# Fitting a minibinder to the strands of a YwpF-like protein

How can a helical binder cover greasy side chains without stranding the polar groups between them? The YwpF-like protein from Sinobaca poses this problem on a face made mostly of β-strands, where leucines mingle with amides and charges. Every structure and binding effect here is computed, not observed in an experiment.

Target sequence, possibly a single domain: MKTFRLVSFQCLEQEDGEIVHLPIPLKEGLIINREEKDGSWLINAVVDRDQETWFIHSRDQENPLVIEVIITDPRNEPAIMTGTVMDQSDLSEGISLLIKAKMAGGQEDVSQMILEDLAKEGYTGTEMIEEFQVRKKNSRIRSAKMAQRIFESFGSTN

Starting binder, 89 residues: SDIIREVIRFLESKMDSLNSPEDIKEILRRIRRIFSENGSPDPSEYLKVIMLLRVLIFMMGEGASPEEVRELIRHLIQELKKLEEEEEQ

Backbone model:
Amino acid sequence: MKTFRLVSFQCLEQEDGEIVHLPIPLKEGLIINREEKDGSWLINAVVDRDQETWFIHSRDQENPLVIEVIITDPRNEPAIMTGTVMDQSDLSEGISLLIKAKMAGGQEDVSQMILEDLAKEGYTGTEMIEEFQVRKKNSRIRSAKMAQRIFESFGSTN
Amino acid sequence: SDIIREVIRFLESKMDSLNSPEDIKEILRRIRRIFSENGSPDPSEYLKVIMLLRVLIFMMGEGASPEEVRELIRHLIQELKKLEEEEEQ
């Protein structure tokens, strides 16, 4: 088991086919890798009280949350996770959320998804190659592509 | 404070012998005394103790291993020691 500081916490949502990043300011954050059995992580986040209604609704949803986290150092690469709010508690400082989460797979598909977007946008030849390199280096675009794949998987379960 | 120091000593004495729900209830009771009888010198440090407690309770309910429980107790002791040090300054 390893325990880390949760530096950044954002919810990712899909709106009209695009990924929207919803930053959730943290008063304090903790993330734990259990390093065992099911590969689960545990997130404890203390957020402003005005976030309570959103998180209560998220607990009742059929599909997991899609979240982006930065762990330990603000300059670290963001990680995409899926998670479920397991509990929440009212504190004097705000709302403490307990989220059971797993790391998202599919980072290898991101390049293919970027190329498909570029083709759809009409890029060809040298312009496509140049724009691909720009997008591939952008962590926000990579996170959005991983989230898009996750949201697509929610619609394909039978 | 003397309460924080007493809780640290209790956790250190129990780290290798934690094996029952009664032990967890005792830990919770002792840590709650810190919150009710002493103000935290830094609210963010007090939050870290509460957050670790909530994680401990959740993981115990999911059948955490004794080693996972001990690791969380070590983190609790670390945060409590930080609170004790801040009181001395």
């Amino acid at each position: 088991m390893k325990t880390f500081r949760l530096v950044s916490f954002q919810c990712l949502e899909q709106e009209d086919g695009e990924i929207v990043h919803l930053p959730i300011p943290l008063k304090e954050g903790l993330i734990i890798n259990r390093e065992e059995k099911d590969g689960s992580w545990l997130i404890n986040a203390v957020v402003d009280r005005d976030q309570e209604t959103w998180f209560i609704h998220s607990r009742d949803q059929e599909n997991p949350l899609v979240i982006e986290v930065i762990i330990t150092d603000p300059r670290n690469e963001p990680a995409i996770m899926t998670g479920t709010v397991m509990d929440q508690s009212d504190l004097s400082e705000g709302i403490s959320l307990l989220i059971k989460a797993k790391m998202a797979g599919g980072q290898e598909d991101v390049s293919q998804m970027i190329l498909e977007d570029l083709a759809k946008e009409g890029y060809t030849g040298t312009e496509m190659i140049e724009e691909f390199q720009v997008r591939k280096k952008n962590s926000r675009i990579r996170s959005a592509k991983m989230a898009q794949r996750i949201f697509e998987s929610f619609g394909s379960t039978n | 404070s003397d309460i924080i120091r007493e809780v640290i000593r209790f956790l250190e004495s129990k780290m290798d012998s934690l094996n029952s729900p009664e032990d967890i209830k005792e830990i919770l009771r002792r840590i709650r005394r810190i919150f009710s009888e002493n103000g935290s010198p830094d609210p963010s440090e007090y939050l870290k103790v509460i957050m670790l407690l909530r994680v401990l309770i959740f993981m115990m309910g999911e059948g955490a291993s004794p080693e996972e429980v001990r690791e969380l107790i070590r983190h609790l002791i670390q945060e409590l020691k930080k609170l004790e040090e801040e009181e001395e300054q």

The binder meets the target mainly through helices 3 and 4. Each mutant carries binder replacements made on the running best, initially the starting design.

## R54Q + M59Q

Is the target predicted to be bound less tightly after R54Q + M59Q?

Result: Yes, less tightly. On helix 3, R54 forms a salt bridge with target D87 and hydrogen bonds to target S89 and S96; glutamine keeps only the S96 bond. Q59 retains target L42 but loses methionine's contacts with target M1 and R34. Either loss could matter.

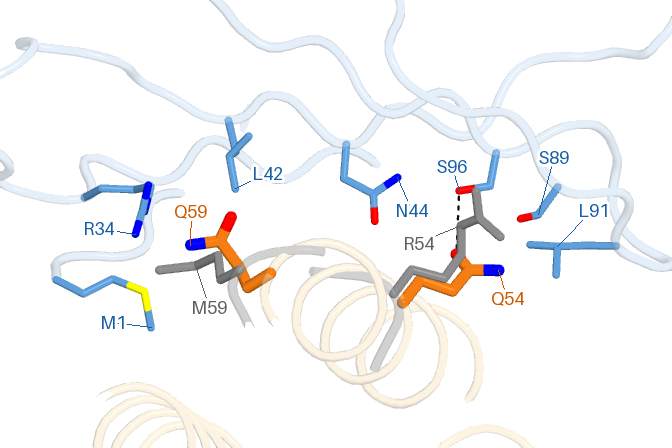
R54Q + M59Q near target M1, R34, L42, S89 and S96, with old side chains gray, new ones orange and target residues blue. Throughout, dashed lines are the polar contacts of just the one model drawn; a bond that most other predictions lack is treated as absent in the text.

## M51Y + E62K + L72Y

Should M51Y + E62K + L72Y be considered a predicted downgrade from the running best?

Result: Yes, a large one. No reliable binding arrangement emerges. Tyrosines may crowd the spots where M51 meets target G29 and N44 and where L72 meets target M1. Lysine also puts a positive charge where E62 pairs with target R34 and K100.

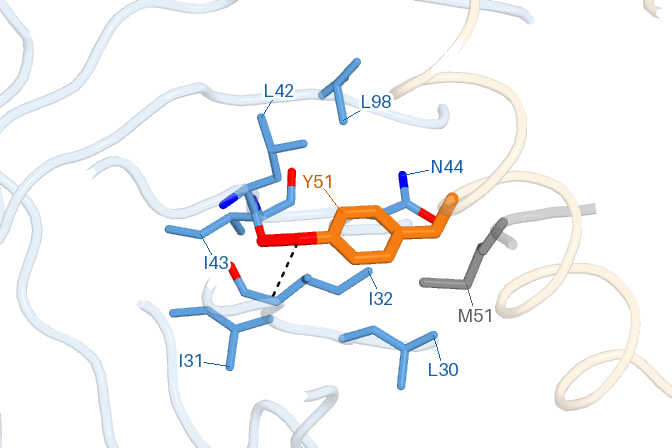
M51Y near target L30, I32, L42 and N44.

## M51Q + R54S

What does M51Q + R54S do to the predicted strength of the complex?

Result: It weakens it greatly, leaving the binder's placement uncertain. M51 originally lies across target E28, G29, N44 and V46, while serine is probably too short to span R54's partners, target D87, S89 and S96. This mutant cannot separate the two effects.

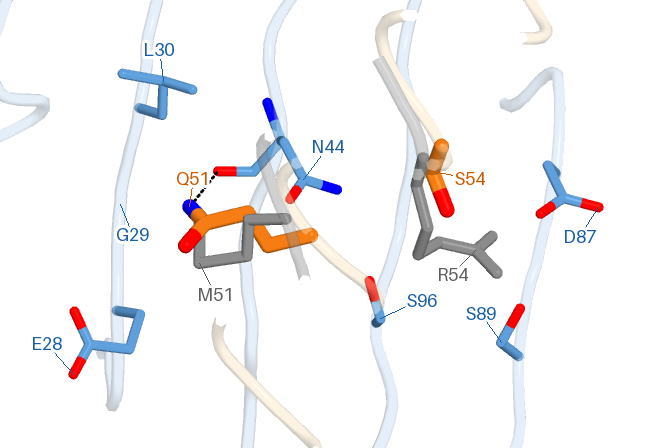
M51Q + R54S near target E28, N44, D87, S89 and S96.

## F58E + E68D

Is binding expected to be looser after F58E + E68D?

Result: Yes, far looser, with no dependable model of the complex. Glutamate brings charge to the greasy patch that F58 covers, target L42, M86 and L98. On helix 4, aspartate shortens the side chain that pairs with target R34. Both plausibly hurt.

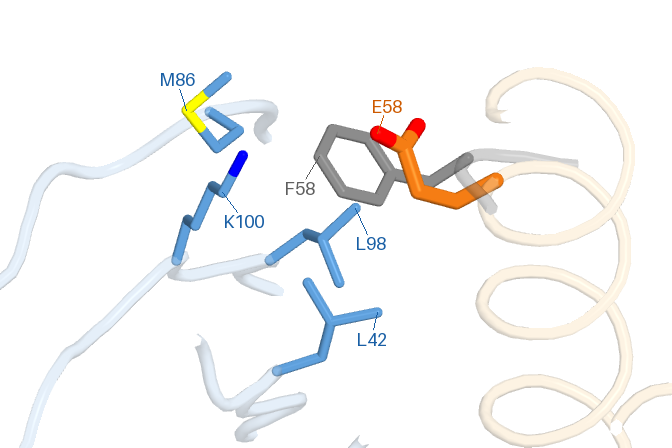
F58E near target L42, M86, L98 and K100.

## K48R + H75I

Does K48R + H75I count as a predicted downgrade?

Result: No, an upgrade, and the new running best. R48 keeps lysine's contact with target E28, though it approaches the like-charged target R5. I75 still touches target T3 without histidine's hydrogen bond. New hydrogen bonds elsewhere, from binder S44 to target E28 and binder R32 to the backbone of target D90, may explain more.

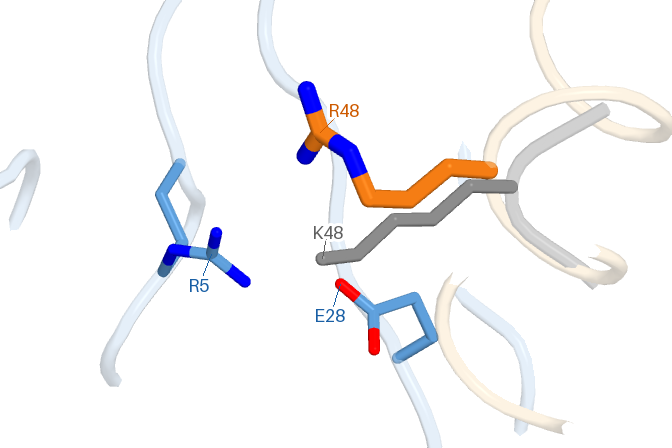
K48R near target R5 and E28.

## V55T + I75W

What does V55T + I75W do to the complex's computed strength?

Result: It strengthens it, and both replacements are carried forward. Threonine is valine's size but has a hydroxyl; it trades target I32 for L30 and hydrogen-bonds to target N44. Tryptophan extends beyond target T3 to F4, R5 and L30, and bonds to the T3 backbone. These gains apparently outweigh binder R54's lost salt bridge.

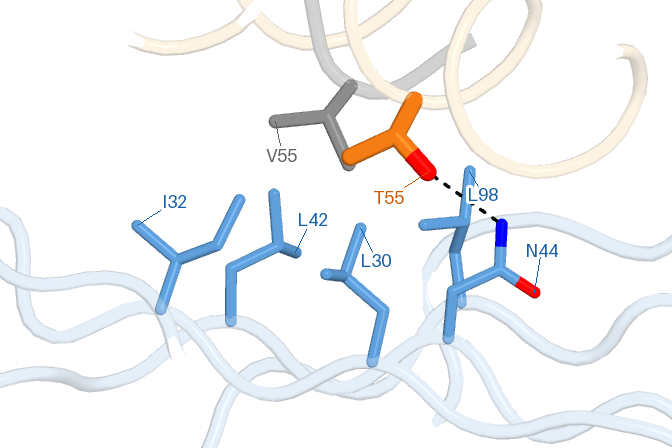
V55T near target L30, I32 and N44.

## P43V + E68A

Will the modelled grip on the target loosen after P43V + E68A?

Result: Yes, sharply. In the loop before helix 3, valine touches target E93 just as proline does. A68 stays against target M1 but cannot form glutamate's salt bridge with target R34, which binder M59 also stops touching. That bridge is the likelier cause.

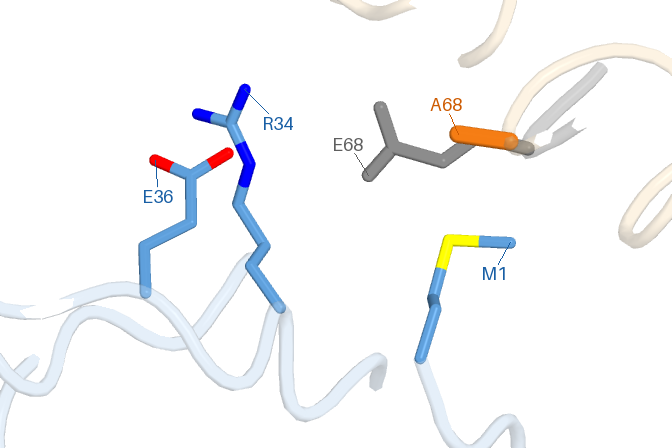
E68A near target M1, R34 and E36.

## F58H + W75T

Is F58H + W75T expected to be a step down from the running best?

Result: Yes, a step down. H58 meets the same target residues as phenylalanine, L42, M86 and L98, though with a more polar ring. T75 makes no lasting contact, giving up tryptophan's coverage of target T3, F4, R5 and L30. That is the more visible loss.

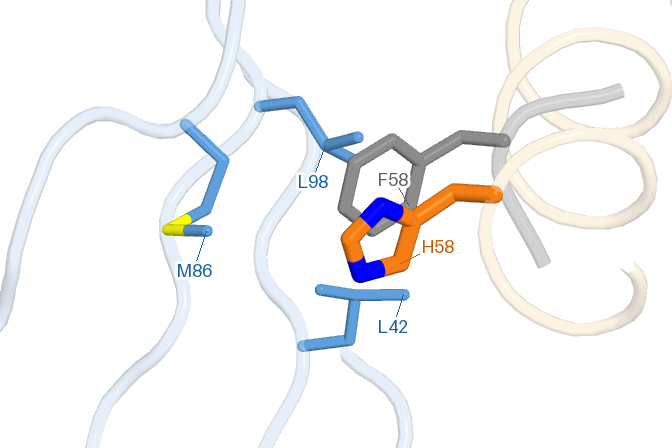
F58H near target L42, M86 and L98.

## E68S

How does E68S change the predicted strength of the complex?

Result: It weakens it greatly. Serine keeps target M1 but loses the salt bridge to target R34, while binder M59 and W75 shed contacts too. This lone replacement suggests that the bridge helps seat the binder and is worth glutamate's proximity to the like-charged target E36.

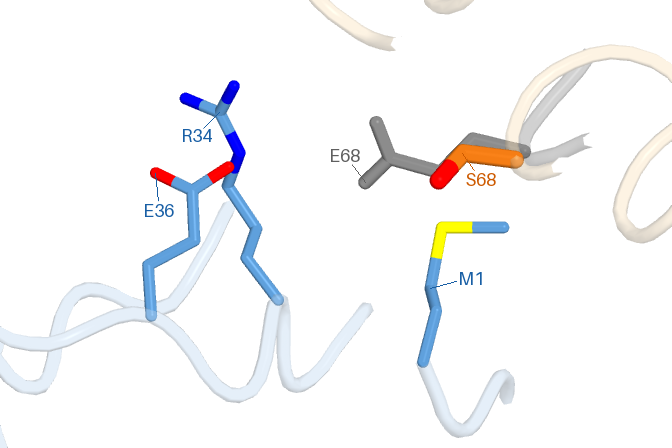
E68S near target M1, R34 and E36.

## L47I + E71S

Is the target predicted to be held less tightly after L47I + E71S?

Result: No, about equally tightly, so the running best stands. On helix 3, isoleucine preserves leucine's contacts with target K27, E28, V46 and E93, missing only L91. On helix 4, serine merely grazes target M1, where glutamate rests. Neither lost contact seems essential.

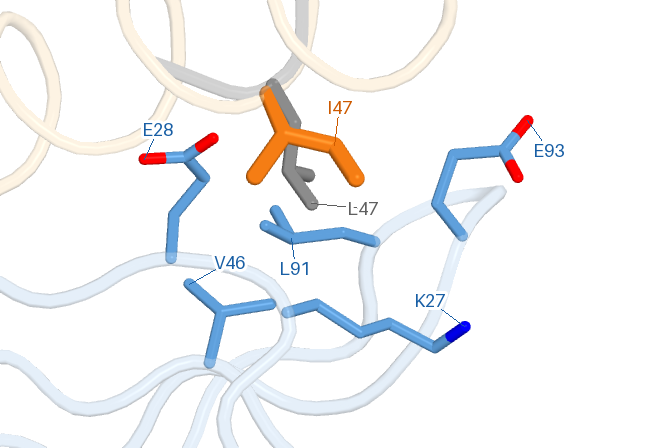
L47I near target K27, E28, V46, L91 and E93.

## T55Q + E62R

Should we regard T55Q + E62R as a predicted downgrade?

Result: Yes, a large one. The longer Q55 reaches target I32 and L42 but loses threonine's hydrogen bond to target N44. E62 only brushes target R34 and K100 here; arginine finds no stable partner and may be repelled by both.

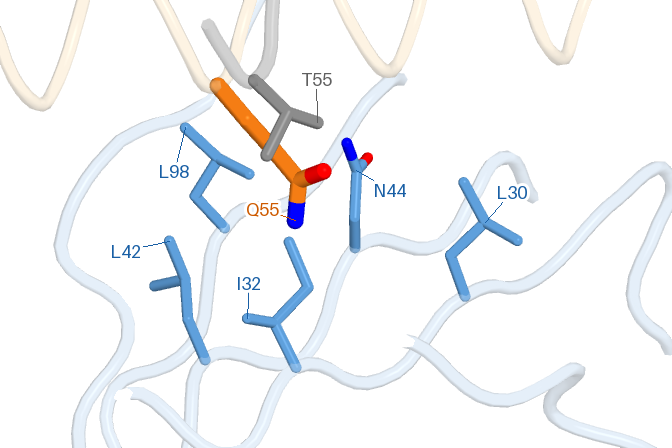
T55Q near target L30, I32, L42 and N44.

## M51Q

What does M51Q alone do to the modelled strength of the complex?

Result: It strengthens it, giving a new running best. Glutamine keeps methionine's contacts with target E28, G29, L30, N44 and V46. Its amide adds hydrogen bonds to target R5 and N44 and to the backbone of E28 and N44, probably satisfying polar groups that methionine only covers. The earlier M51Q + R54S setback may therefore reflect the serine or the different background.

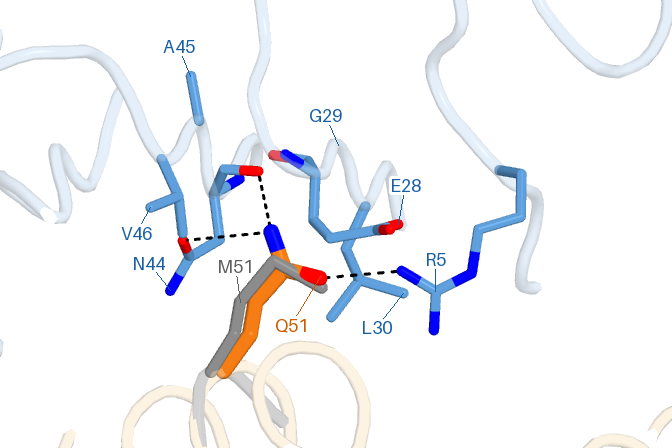
M51Q near target R5, E28, G29, L30, N44 and V46.

## Q51F + E71M

Is weaker binding predicted after Q51F + E71M?

Result: Yes, much weaker. F51 covers the same stretch of target, from E28 to L30 plus N44 and V46, but lacks glutamine's hydrogen bonds. M71 touches target M1 as glutamate does. The missing amide seems the likelier cause.

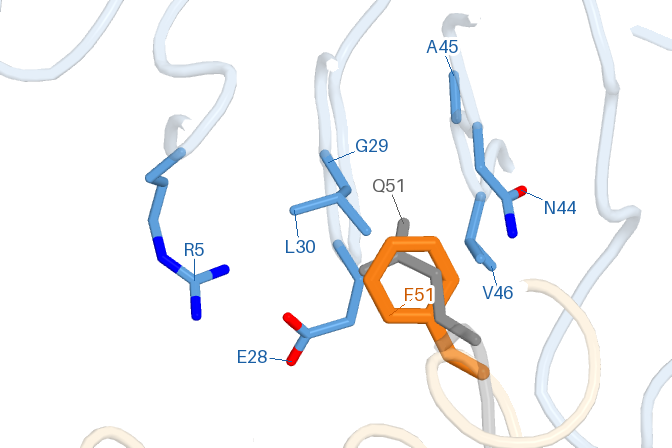
Q51F near target R5, E28, G29 and N44.

## E62Q + E68D

Is E62Q + E68D a computed downgrade from the running best?

Result: Yes, a downgrade. Neutral Q62 gives up a salt bridge with target K100 and only skims target R34. D68 keeps its charge yet loses the bridge to R34, suggesting that reach matters as well.

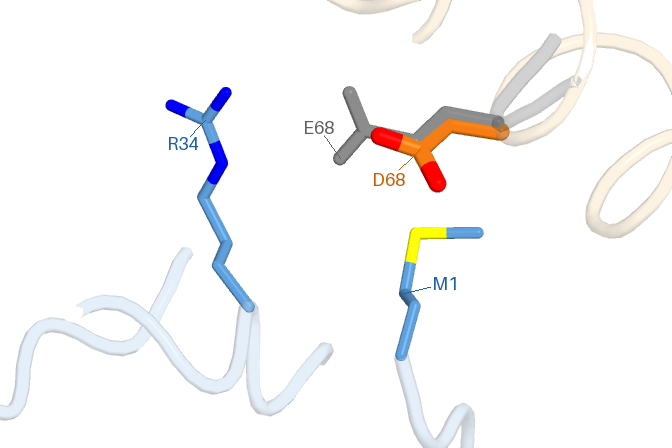
E68D near target M1 and R34.

## P41E + D42A + R54H

What is P41E + D42A + R54H expected to do to the complex?

Result: Strengthen it, so all three join the running best. In the binder's loop, position 41 stays off the target, while A42 gains contact with target E93, where an acidic neighbor may be unwelcome. R54, by now touching only target L91, gives way to a histidine that hydrogen-bonds to target D87 and S96 and lies against Q88, S89 and L98. Histidine looks important but is not tested alone.

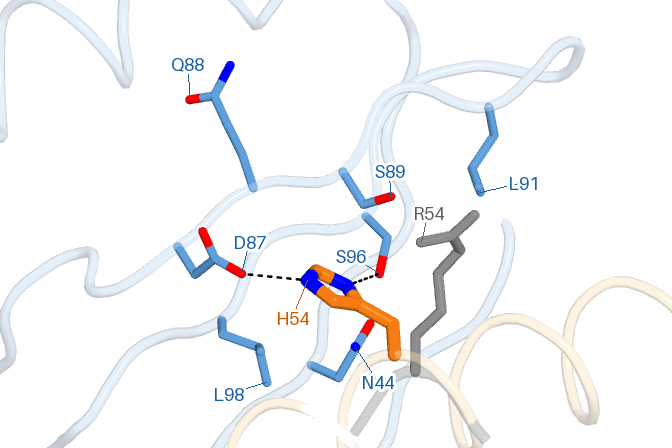
R54H near target D87, Q88, S89, S96 and L98.

## L47R + T55A + W75E

Does predicted binding slacken after L47R + T55A + W75E?

Result: Yes, greatly. R47 abandons leucine's contacts with target E28 and E93 and sits beside the like-charged target K27. A55 loses the hydrogen bond to target N44 and scarcely reaches the nearby leucines. E75 bonds to target T3 but leaves F4, R5 and L30. All three could contribute.

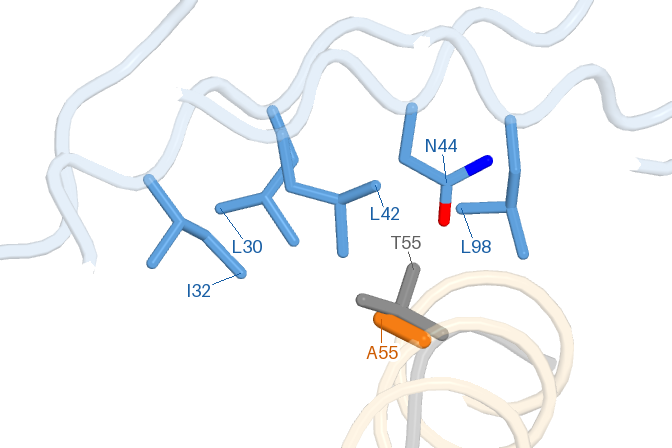
T55A near target L30, L42, N44 and L98.

## R48Y + T55V

Should R48Y + T55V be rated a predicted downgrade?

Result: Yes, a large one. Y48 replaces a like-charge encounter with target R5 by a hydrogen bond, but forfeits the salt bridge to target E28. V55 touches target N44 without bonding to it. Binder S44 and Q51 also lose their bonds to target E28, suggesting a disrupted polar network.

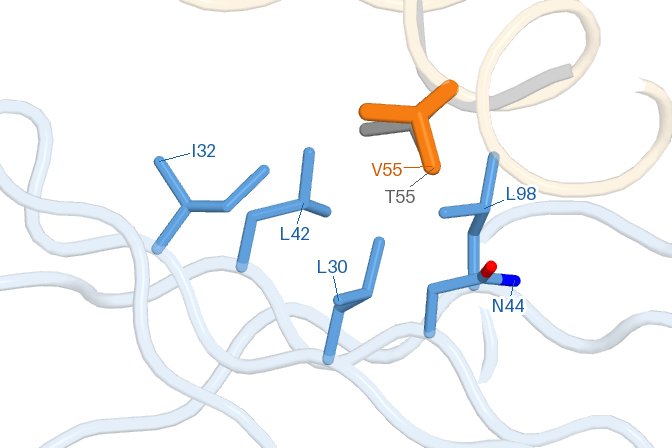
T55V near target L30, L42, N44 and L98.

## F58M + E71S + L72W

What does F58M + E71S + L72W do to the predicted strength of the complex?

Result: It weakens it greatly. M58 keeps target L42 and L98 but misses M86, and S71 leaves target M1. W72 retains M1 but loses leucine's contacts with target T3 and I32. Since E71S is tolerated alongside L47I, the other two replacements are more suspect.

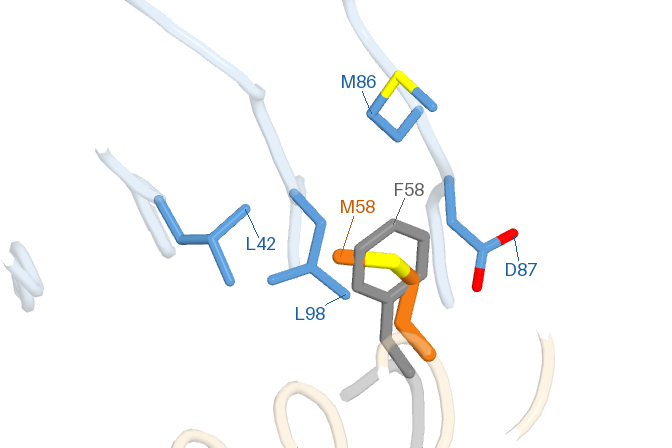
F58M near target L42, M86 and L98.

## What this target wants

The best design overall is the P41E + D42A + R54H mutant, which also carries R48, Q51, T55 and W75. It is predicted to bind far better than the start, though whether it really binds is unknown.

Final sequence: SDIIREVIRFLESKMDSLNSPEDIKEILRRIRRIFSENGSEAPSEYLRVIQLLHTLIFMMGEGASPEEVRELIRWLIQELKKLEEEEEQ

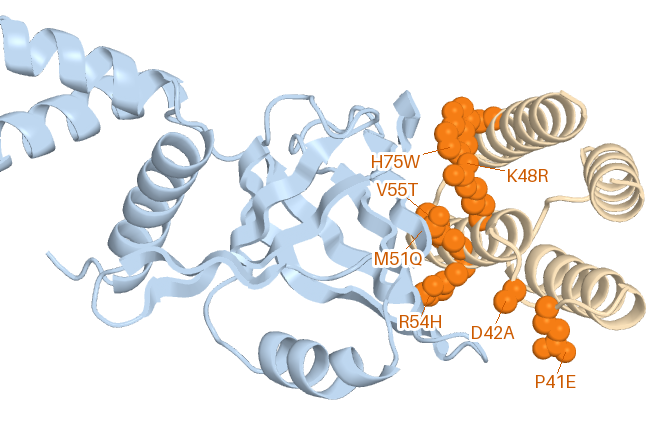
The final complex, with the target pale blue, the binder pale orange and side chains that differ from the start as orange spheres.

The predictions favor hydrogen-bonding side chains along binder helix 3: Q51 for target R5, N44 and the strand backbone, T55 for target N44, and H54 for target D87 and S96. They favor nonpolar coverage beside these, with F58 over target L42, M86 and L98, L72 against target M1, T3 and I32, and W75 across target T3, F4, R5 and L30. Among the charges, binder R48 pairs with target E28, binder E68 with target R34, and binder E62 with target R34 and K100.

The clearest evidence, from single replacements, supports Q51 and E68; the rest comes from combinations. The predictions disfavor aromatic rings at binder positions 51 and 72, shorter side chains at 68, positive charge at 47 or 62, and giving up F58, T55 or W75.